# Mutating an antibody against a Thalassospira Hpt domain-containing protein

The target is an Hpt domain-containing protein from Thalassospira: MNASINMNSFQSKIAALRERYAEQTSEKIDFIVSTWSRYCETPNRDDFEVLLMEVHRISGTAKTYGFPRLGEMACDLEKLLIDEGVANPSAKALSIIDQLKDYSADEDEGFEA

The starting antibody Fv, numbered sequentially along each chain: VH: EVKLEESGGGLVQPGGSMKLSCAASGFPFGFVYIDWVRQSPEKGLEWVAEISNPWNDIAIHYAESVKGRFTVSRDDSKSSVYLQMNSLRAEDTGIYYCSGAIRGYWGQGTLVTVSA VL: QVVLTQSPGIMSASPGEKVTITCSASSSVNSMYWFQQKPGTSPKLWIYSTSQLASGVPARFRGSGSGTSYSLTISRMEAEDAATYYCQQNEDNLLTFGGGTKLEIK

The two are predicted to dock like this:
């Protein structure tokens, strides 16, 4: 009997927000991977800053939306980008990019969908 | 959440001075370039100044129309960029935006009106 | 300084129609940037480095060009694409914008 309209509505809103975030995750990863590829081929300020900003946003939001593994990968990648600057891409950053390519939001350890 | 907020605009007489502020939050401040861009009905969008971060060589560039009159600066402890505007002219009237990461993020703007 | 001339100044397009906006530079530049602005809002980066879509920009948008001639193309106009589009260049760390192209939906 504890099916209060407020609790059901609240849980529905949380689930919808998480689902929207998960639906956007594939596009965000594709954007990061493609930007990384251009950056690796010709290191430049534009691709670096675009990449850093997208990685930074995921690092700051993914855990809150229930995607802690995505958040951790983004945080680690952000630290590497900051440490390396506009320079030759590192093998460590490439390893994280490869993990992102295989990432699935459905398999993250956060909240169940 | 990435956010840029401009403040300090208002009405000023020609020849006067004004200082604008841009507060950055949720931003990797110090690792991206910050630009000041203004907008008016007569001239549309007009770049004003750019400041790099201290992580790279600091580079500051100004539009020719403001060089010698405007000074951009930063305060890392406040995650803020400033635009000091001196010897203001009527043609400096407009909405002043700060923007970051190759102008990928913009504040809401602050209105500067230079009128007698 | 590089002067950017956008053409046309104003245009209308029906839903599904292909749209092309041009930006001509007074001297050769290495890349072009495009911004979308809707009334009462700040500009948004739309296309950078000539052909790269900014994060979240629909795939129906395309940027192209080189030298002094650049364009933004929408393969199929949608109502939400109605806005003013500005081109921008940054040769020699001196940035200039075009005058804008106002795109309206019919």
């Amino acid at each position: 009997m504890n099916a209060s309209i407020n609790m059901n509505s609240f849980q529905s809103k949380i689930a919808a927000l998480r689902e929207r975030y998960a639906e956007q995750t594939s596009e965000k990863i594709d954007f990061i991977v493609s930007t990384w590829s251009r950056y690796c081929e010709t290191p430049n300020r534009d691709d670096f800053e675009v990449l850093l900003m997208e990685v930074h946003r995921i690092s700051g939001t993914a855990k809150t939306y229930g995607f802690p593994r995505l958040g951790e990968m983004a945080c680690d990648l952000e630290k590497l980008l900051i440490d390396e600057g506009v320079a030759n891409p590192s093998a460590k950053a490439l390893s994280i990019i490869d993990q992102l390519k295989d990432y699935s939001a459905d398999e993250d350890e956060g909240f169940e969908a | 959440e990435v956010k840029l907020e401009e403040s300090g605009g208002g009405l000023v007489q020609p020849g006067g001075s004004m200082k604008l502020s841009c507060a950055a939050s949720g931003f990797p401040f110090g690792f991206v370039y910050i630009d000041w861009v203004r907008q008016s009905p007569e001239k549309g969008l007009e770049w004003v100044a750019e400041i790099s971060n201290p992580w790279n060589d600091i580079a500051i560039h100004y539009a020719e129309s403001v060089k010698g009159r405007f000074t951009v600066s930063r305060d890392d402890s406040k995650s803020s960029v400033y635009l000091q505007m001196n010897s203001l002219r009527a043609e400096d009237t407009g909405i002043y935006y700060c923007s970051g990461a190759i102008r990928g993020y913009w504040g809401q703007g602050t209105l500067v009106t230079v009128s007698a | 300084q590089v002067v950017l001339t956008q053409s046309p100044g104003i245009m209308s397009a029906s839903p599904g129609e292909k749209v092309t906006i041009t930006c001509s530079a007074s001297s050769s530049v290495n890349s072009m940037y495009w911004f979308q602005q809707k009334p009462g809002t700040s500009p948004k980066l739309w296309i950078y480095s000539t052909s790269q879509l900014a994060s979240g920009v629909p795939a129906r948008f395309r940027g192209s060009g080189s030298g002094t001639s650049y364009s933004l193309t929408i393969s199929r106009m949608e109502a939400e694409d109605a806005a003013t589009y500005y081109c921008q260049q940054n040769e020699d760390n001196l940035l200039t914008f075009g005058g804008g192209t106002k795109l309206e939906i019919k």

All structures and binding outcomes here are computed predictions, with no affinity measurements behind them.

## Heavy-chain W55K, light-chain S31K

Heavy-chain W55 rests against target F48, I82 and G85, while light-chain S31 has no steady contact. Does mutating W to K at position 55 and S to K at position 31 sacrifice binding strength?

No, predicted strength improves, and this becomes the parent sequence. K55 only grazes I82, but K31 forms a salt bridge with target D46, which plausibly outweighs the lost packing.

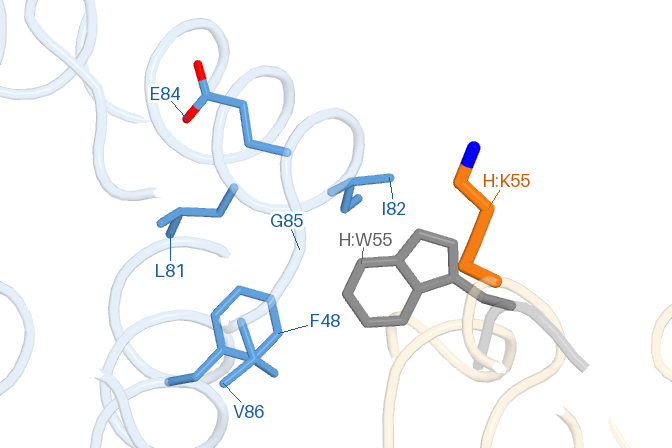
Heavy-chain W55K near target F48, I82 and G85, with the old side chain gray, the new one orange and target residues blue. Each close-up shows one of several predicted models, with close polar atoms joined by dashes; the text follows the consensus of the predictions, so the two can differ.

## Light-chain Y33W and Y48P

Both tyrosines touch target D46, with Y33 hydrogen-bonding to it; framework Y48 also contacts V50 and bonds to R38. Are Y to W at position 33 and Y to P at position 48 favourable for binding?

They are predicted to be strongly unfavourable, and no reliable pose emerges. Both hydroxyls disappear, and proline may distort the framework.

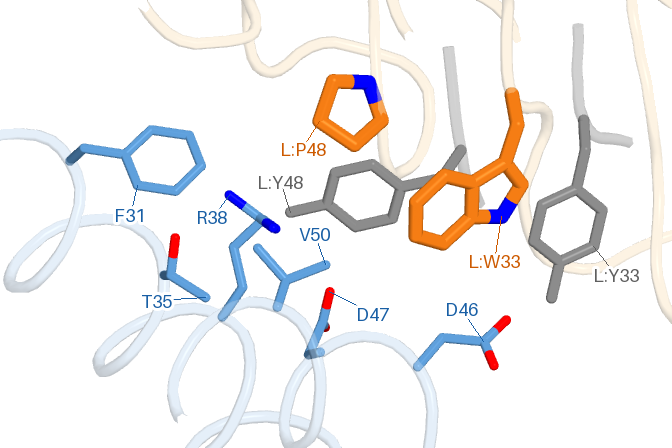
Light-chain Y33W and Y48P with target R38, D46 and V50.

## Heavy-chain P28D, light-chain Y48D

Heavy-chain P28 nestles against target L52, M53 and H56, and light-chain Y48 spans R38, D46 and V50. Do P to D at position 28 and Y to D at position 48 make a weaker or stronger partner?

Far weaker, the prediction suggests, with no trustworthy placement. One carboxylate would face a largely nonpolar patch and the other acidic D46, both probably poor matches.

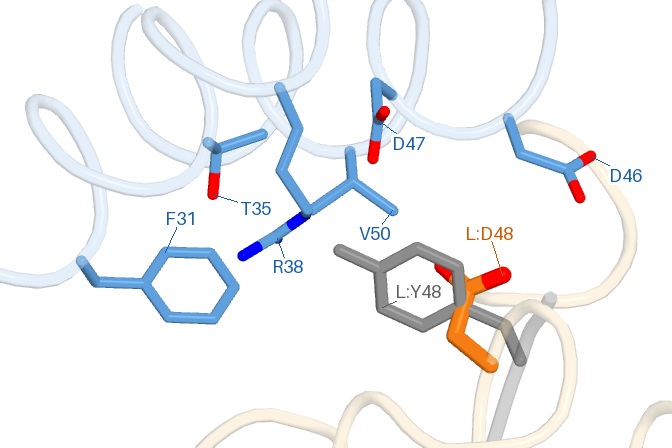
Light-chain Y48D laid onto the parent's pose, near target R38, D46 and D47.

## Heavy-chain P28N and Y33R

P28 sits on the target's L52, M53 and H56; Y33 leans on R45 and bonds to E49 through its backbone. Are P to N at position 28 and Y to R at position 33 enhancing, neutral or detrimental?

Detrimental to predicted affinity. N28 merely brushes target I82, and R33 hardly reaches E49. Heavy-chain V2 and F27 lose target M53, though F27 gains H56. Proline may have braced this loop, and arginine may be repelled by R45.

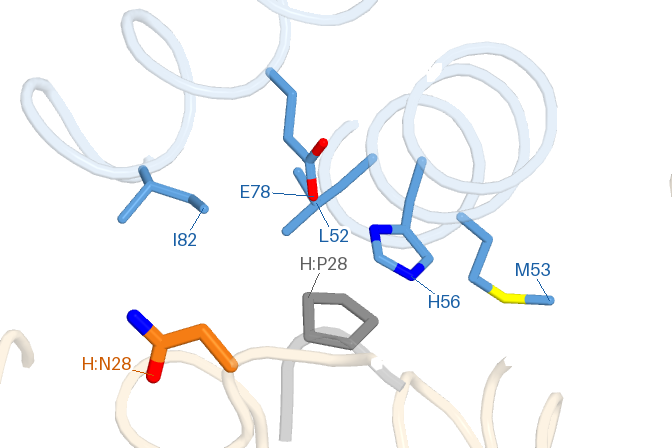
Heavy-chain P28N with target L52, M53, H56 and I82.

## Heavy-chain I102V, light-chain Q52N

Heavy-chain I102 touches target D46, E49 and V50, and light-chain Q52 hydrogen-bonds to R38. Do I to V at position 102 and Q to N at position 52 cost binding strength?

No, computed strength rises, and both join the parent sequence. V102 gives up packing against E49 but keeps its backbone bond there, while N52 retains the R38 bond. These contacts leave the gain unexplained.

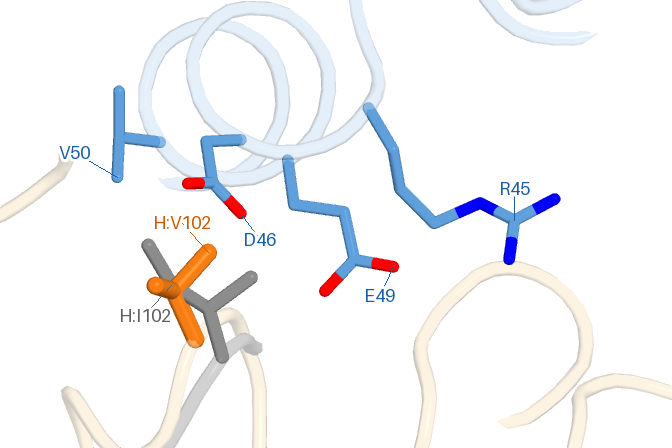
Heavy-chain I102V beside target D46, E49 and V50.

## Heavy-chain G26T and P28F

The backbone of G26 bonds to target H56, next to P28 on its L52 and M53 patch. Do G to T at position 26 and P to F at position 28 favour binding?

The prediction is unfavourable. The antibody docks differently, and neither new residue holds a contact. Glycine and proline probably set a loop shape that these larger residues cannot reproduce.

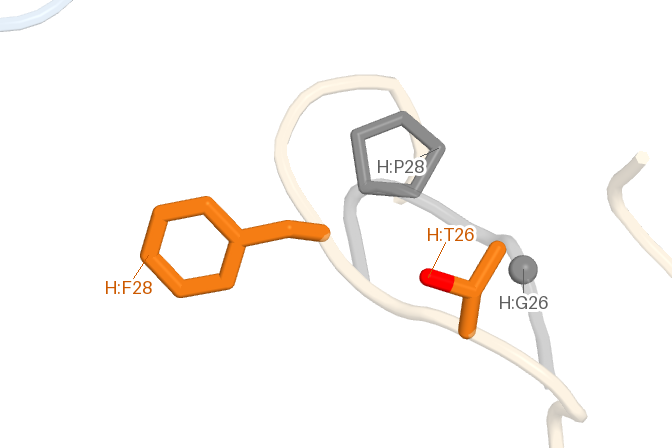
Heavy-chain G26T and P28F, with the parent laid onto the variant's pose.

## Heavy-chain V32G and N56G

V32 lies against target E49, whereas N56 has no lasting contact. With V to G at position 32 and N to G at position 56, is the antibody a weaker or stronger partner?

Much weaker, by prediction, and it finds no convincing pose. The glycines remove a contact and may loosen two binding loops.

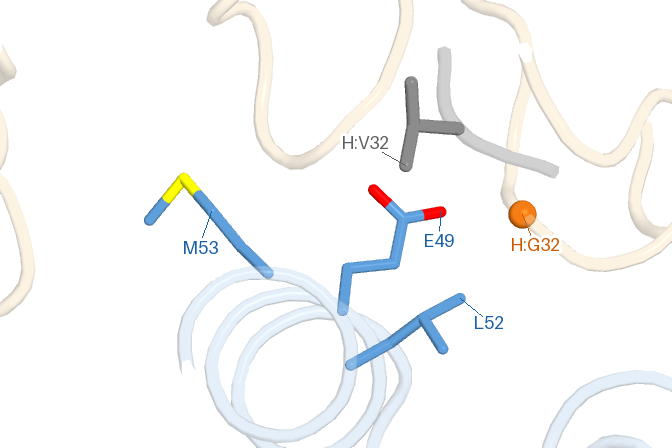
Heavy-chain V32G near target E49, L52 and M53.

## Heavy-chain F31Y, light-chain Y48L

Heavy-chain F31 touches target I82, and light-chain Y48 hydrogen-bonds to R38 and D47. How do F to Y at position 31 and Y to L at position 48 affect affinity?

The modelled effect is severely detrimental. Y31 keeps I82, while L48 meets target F31 and V50 but cannot make tyrosine's bonds. Light-chain N90 gains a bond to D46, yet bonds to target D46, E49 and E54 vanish elsewhere. Leucine is the likelier cause.

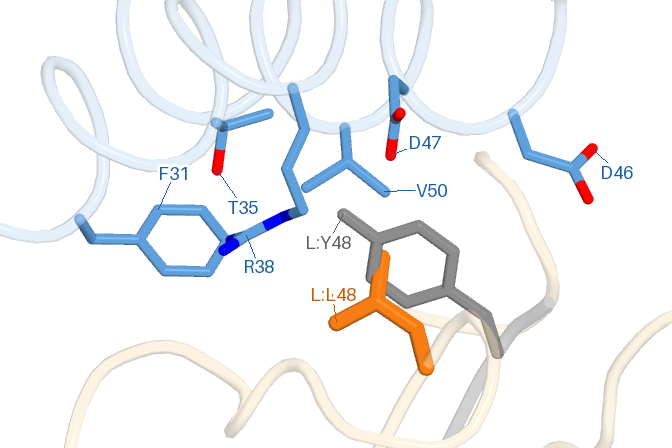
Light-chain Y48L with target F31, R38, D47 and V50.

## Heavy-chain Y33H and N53P

Y33 rests on target R45 and bonds to E49 through its backbone; N53 makes no steady contact. Do Y to H at position 33 and N to P at position 53 sacrifice strength?

No, binding is predicted to strengthen, and both enter the parent sequence. H33 adds hydrogen bonds to R45 and E49, although heavy-chain V102 loses its E49 bond. Histidine can both donate and accept, which likely suits this oppositely charged pair. P53 stays off the target but might stiffen its loop.

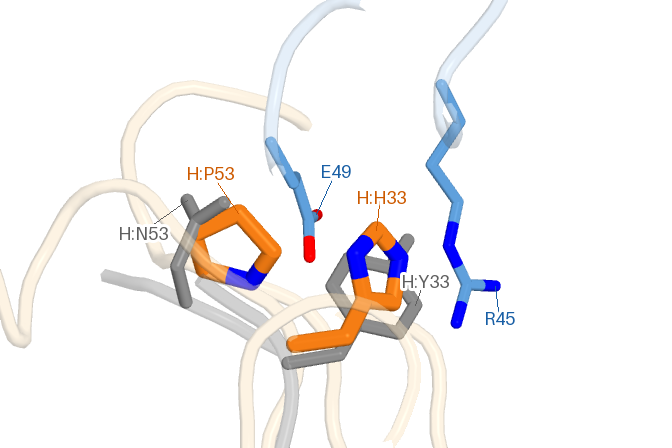
Heavy-chain Y33H and N53P with target R45 and E49.

## Heavy-chain R103N, light-chain S55P

Heavy-chain R103 lies near the like-charged target R45. Light-chain S55 touches target F31 and bonds to E54. Are R to N at position 103 and S to P at position 55 favourable?

Markedly unfavourable, in the model. N103 holds no contact, P55 meets target F31, V50 and E54 without the hydrogen bond, and heavy-chain Y105 leaves R57. Those losses may outweigh any relief from repulsion.

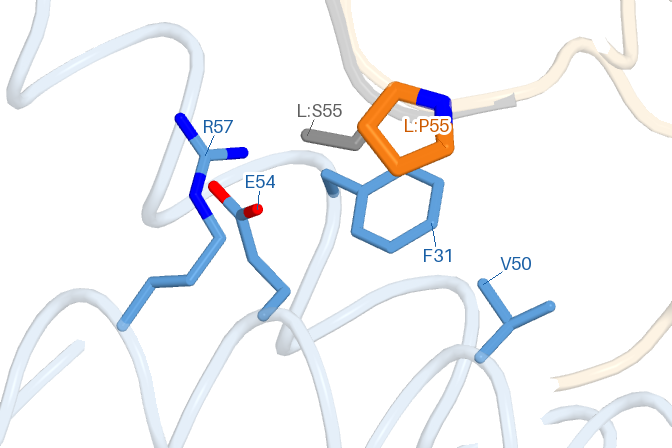
Light-chain S55P with target F31, V50 and E54.

## Heavy-chain H33L and R103Y

H33 bonds to target R45 and E49, with R103 close to R45. Do H to L at position 33 and R to Y at position 103 give a weaker or stronger partner?

A far weaker one is predicted. L33 keeps the backbone bond but cannot make side-chain bonds, and Y103 engages nothing steadily. Heavy-chain E50 loses its salt bridge to R45. Y105 again leaves target R57, suggesting that R103 supports its loop.

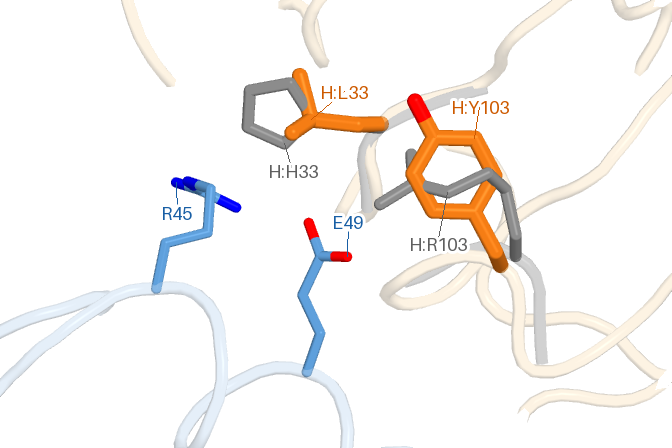
Heavy-chain H33L and R103Y with target R45 and E49.

## Heavy-chain F31W, light-chain S49L

Heavy-chain F31 contacts target I82, and light-chain S49 hydrogen-bonds to D46. Do F to W at position 31 and S to L at position 49 enhance affinity, harm it or leave it alone?

The predicted effect is about neutral, so the parent stays. W31 adds target L52, while L49 only presses against D46 and light-chain K31 loses its salt bridge. Gains and losses may cancel.

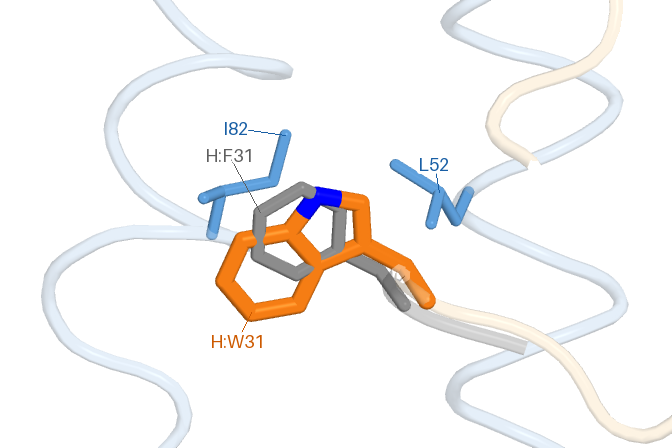
Heavy-chain F31W with target L52 and I82.

## Heavy-chain F31Y and K55R

F31 touches target I82, and in the current parent K55 bonds to that residue's backbone. Is strength sacrificed by F to Y at position 31 and K to R at position 55?

No, predicted strength is roughly preserved, and the parent is retained. Y31 adds target L52, R55 keeps the bond, and heavy-chain Y105 gains one to R57. Tolerance of Y31 here further implicates light-chain Y48L in the earlier drop.

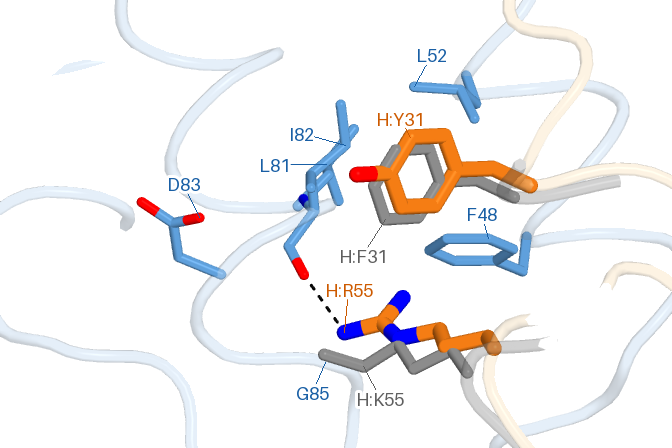
Heavy-chain F31Y and K55R near target L52 and I82.

## Heavy-chain Y105W, light-chain Y48T

Heavy-chain Y105 lies on target M53 and R57, and light-chain Y48 contacts R38, D46, D47 and V50. Are Y to W at position 105 and Y to T at position 48 favourable?

Computed binding suffers greatly. W105 keeps both contacts, but T48 only skims target F31, probably being too short. Light-chain Y33 and S49 lose their D46 bonds and K31 switches to D47; a new bridge from heavy-chain R103 to D46 does not appear to compensate.

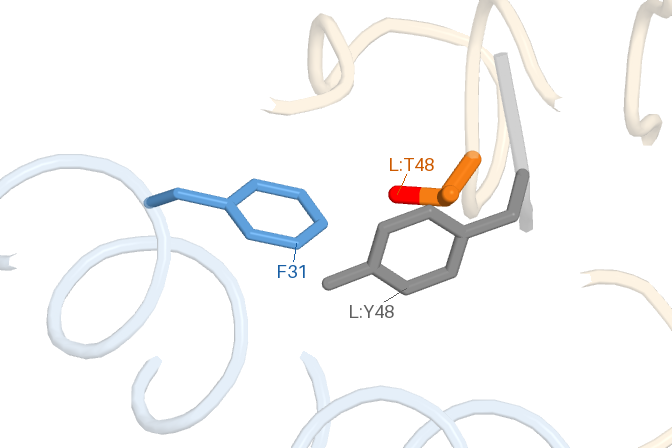
Light-chain Y48T near target F31, with the parent laid onto the variant's pose.

## Heavy-chain V32R and V102Y

V32 touches target E49, and V102 sits against D46 and V50. Do V to R at position 32 and V to Y at position 102 make a weaker or stronger partner?

Much weaker, the model indicates, with no dependable pose. Both replacements are bulky and probably crowd the target's helix.

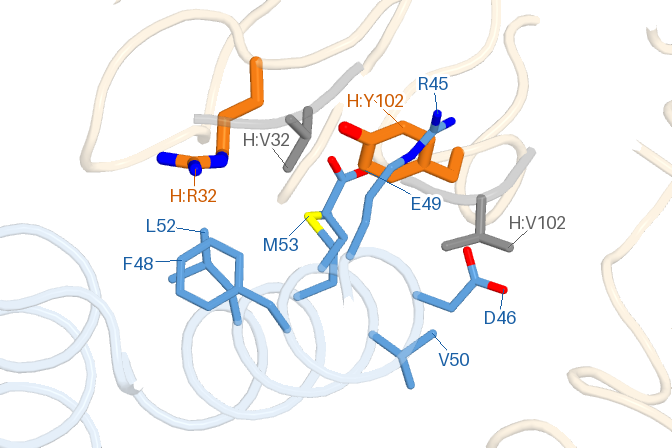
Heavy-chain V32R and V102Y laid onto the parent's pose, near target D46, E49 and V50.

## What this target wants from a binder

The best design carries heavy-chain Y33H, N53P, W55K and I102V with light-chain S31K and Q52N. It is predicted to bind far better than the start, through a confidently modelled interface.

Its sequence: VH: EVKLEESGGGLVQPGGSMKLSCAASGFPFGFVHIDWVRQSPEKGLEWVAEISPPKNDIAIHYAESVKGRFTVSRDDSKSSVYLQMNSLRAEDTGIYYCSGAVRGYWGQGTLVTVSA VL: QVVLTQSPGIMSASPGEKVTITCSASSSVNKMYWFQQKPGTSPKLWIYSTSNLASGVPARFRGSGSGTSYSLTISRMEAEDAATYYCQQNEDNLLTFGGGTKLEIK

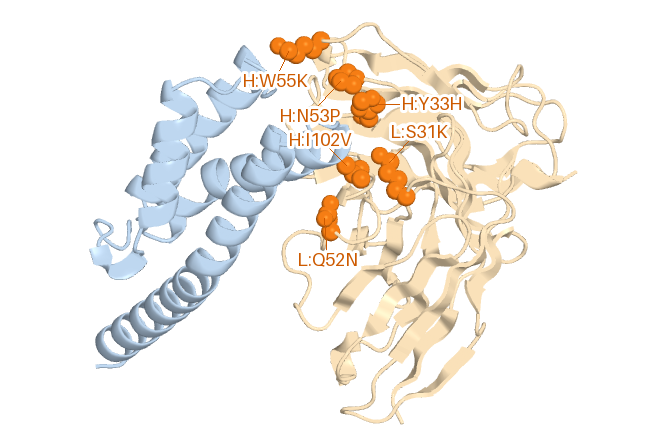
The final complex, with the target pale blue, the antibody pale orange and mutated side chains as orange spheres.

Mutations came in pairs, so individual roles are inferred. The predictions favor hydrogen-bond donors and positive charge around target D46, supplied by light-chain K31, Y33 and S49. Light-chain Y48 looks central, linking target R38, D47 and V50: every variant replacing it fares far worse. Light-chain S55 adds a small polar partner for target E54.

On the heavy chain, they favor histidine at 33 for target R45 and E49, acidic E50 opposite R45, and compact nonpolar residues at 32 and 102. G26 and P28 fit the target's L52, M53 and H56 patch, with Y105 covering M53 and R57. Near target I82 there is more freedom: heavy-chain position 31 accepts F, Y or W, and 55 accepts K or R.

The predictions argue against replacing heavy-chain P28, enlarging 32 and 102 together, putting glycines at 32 and 56, or removing R103 merely because it sits near a like charge.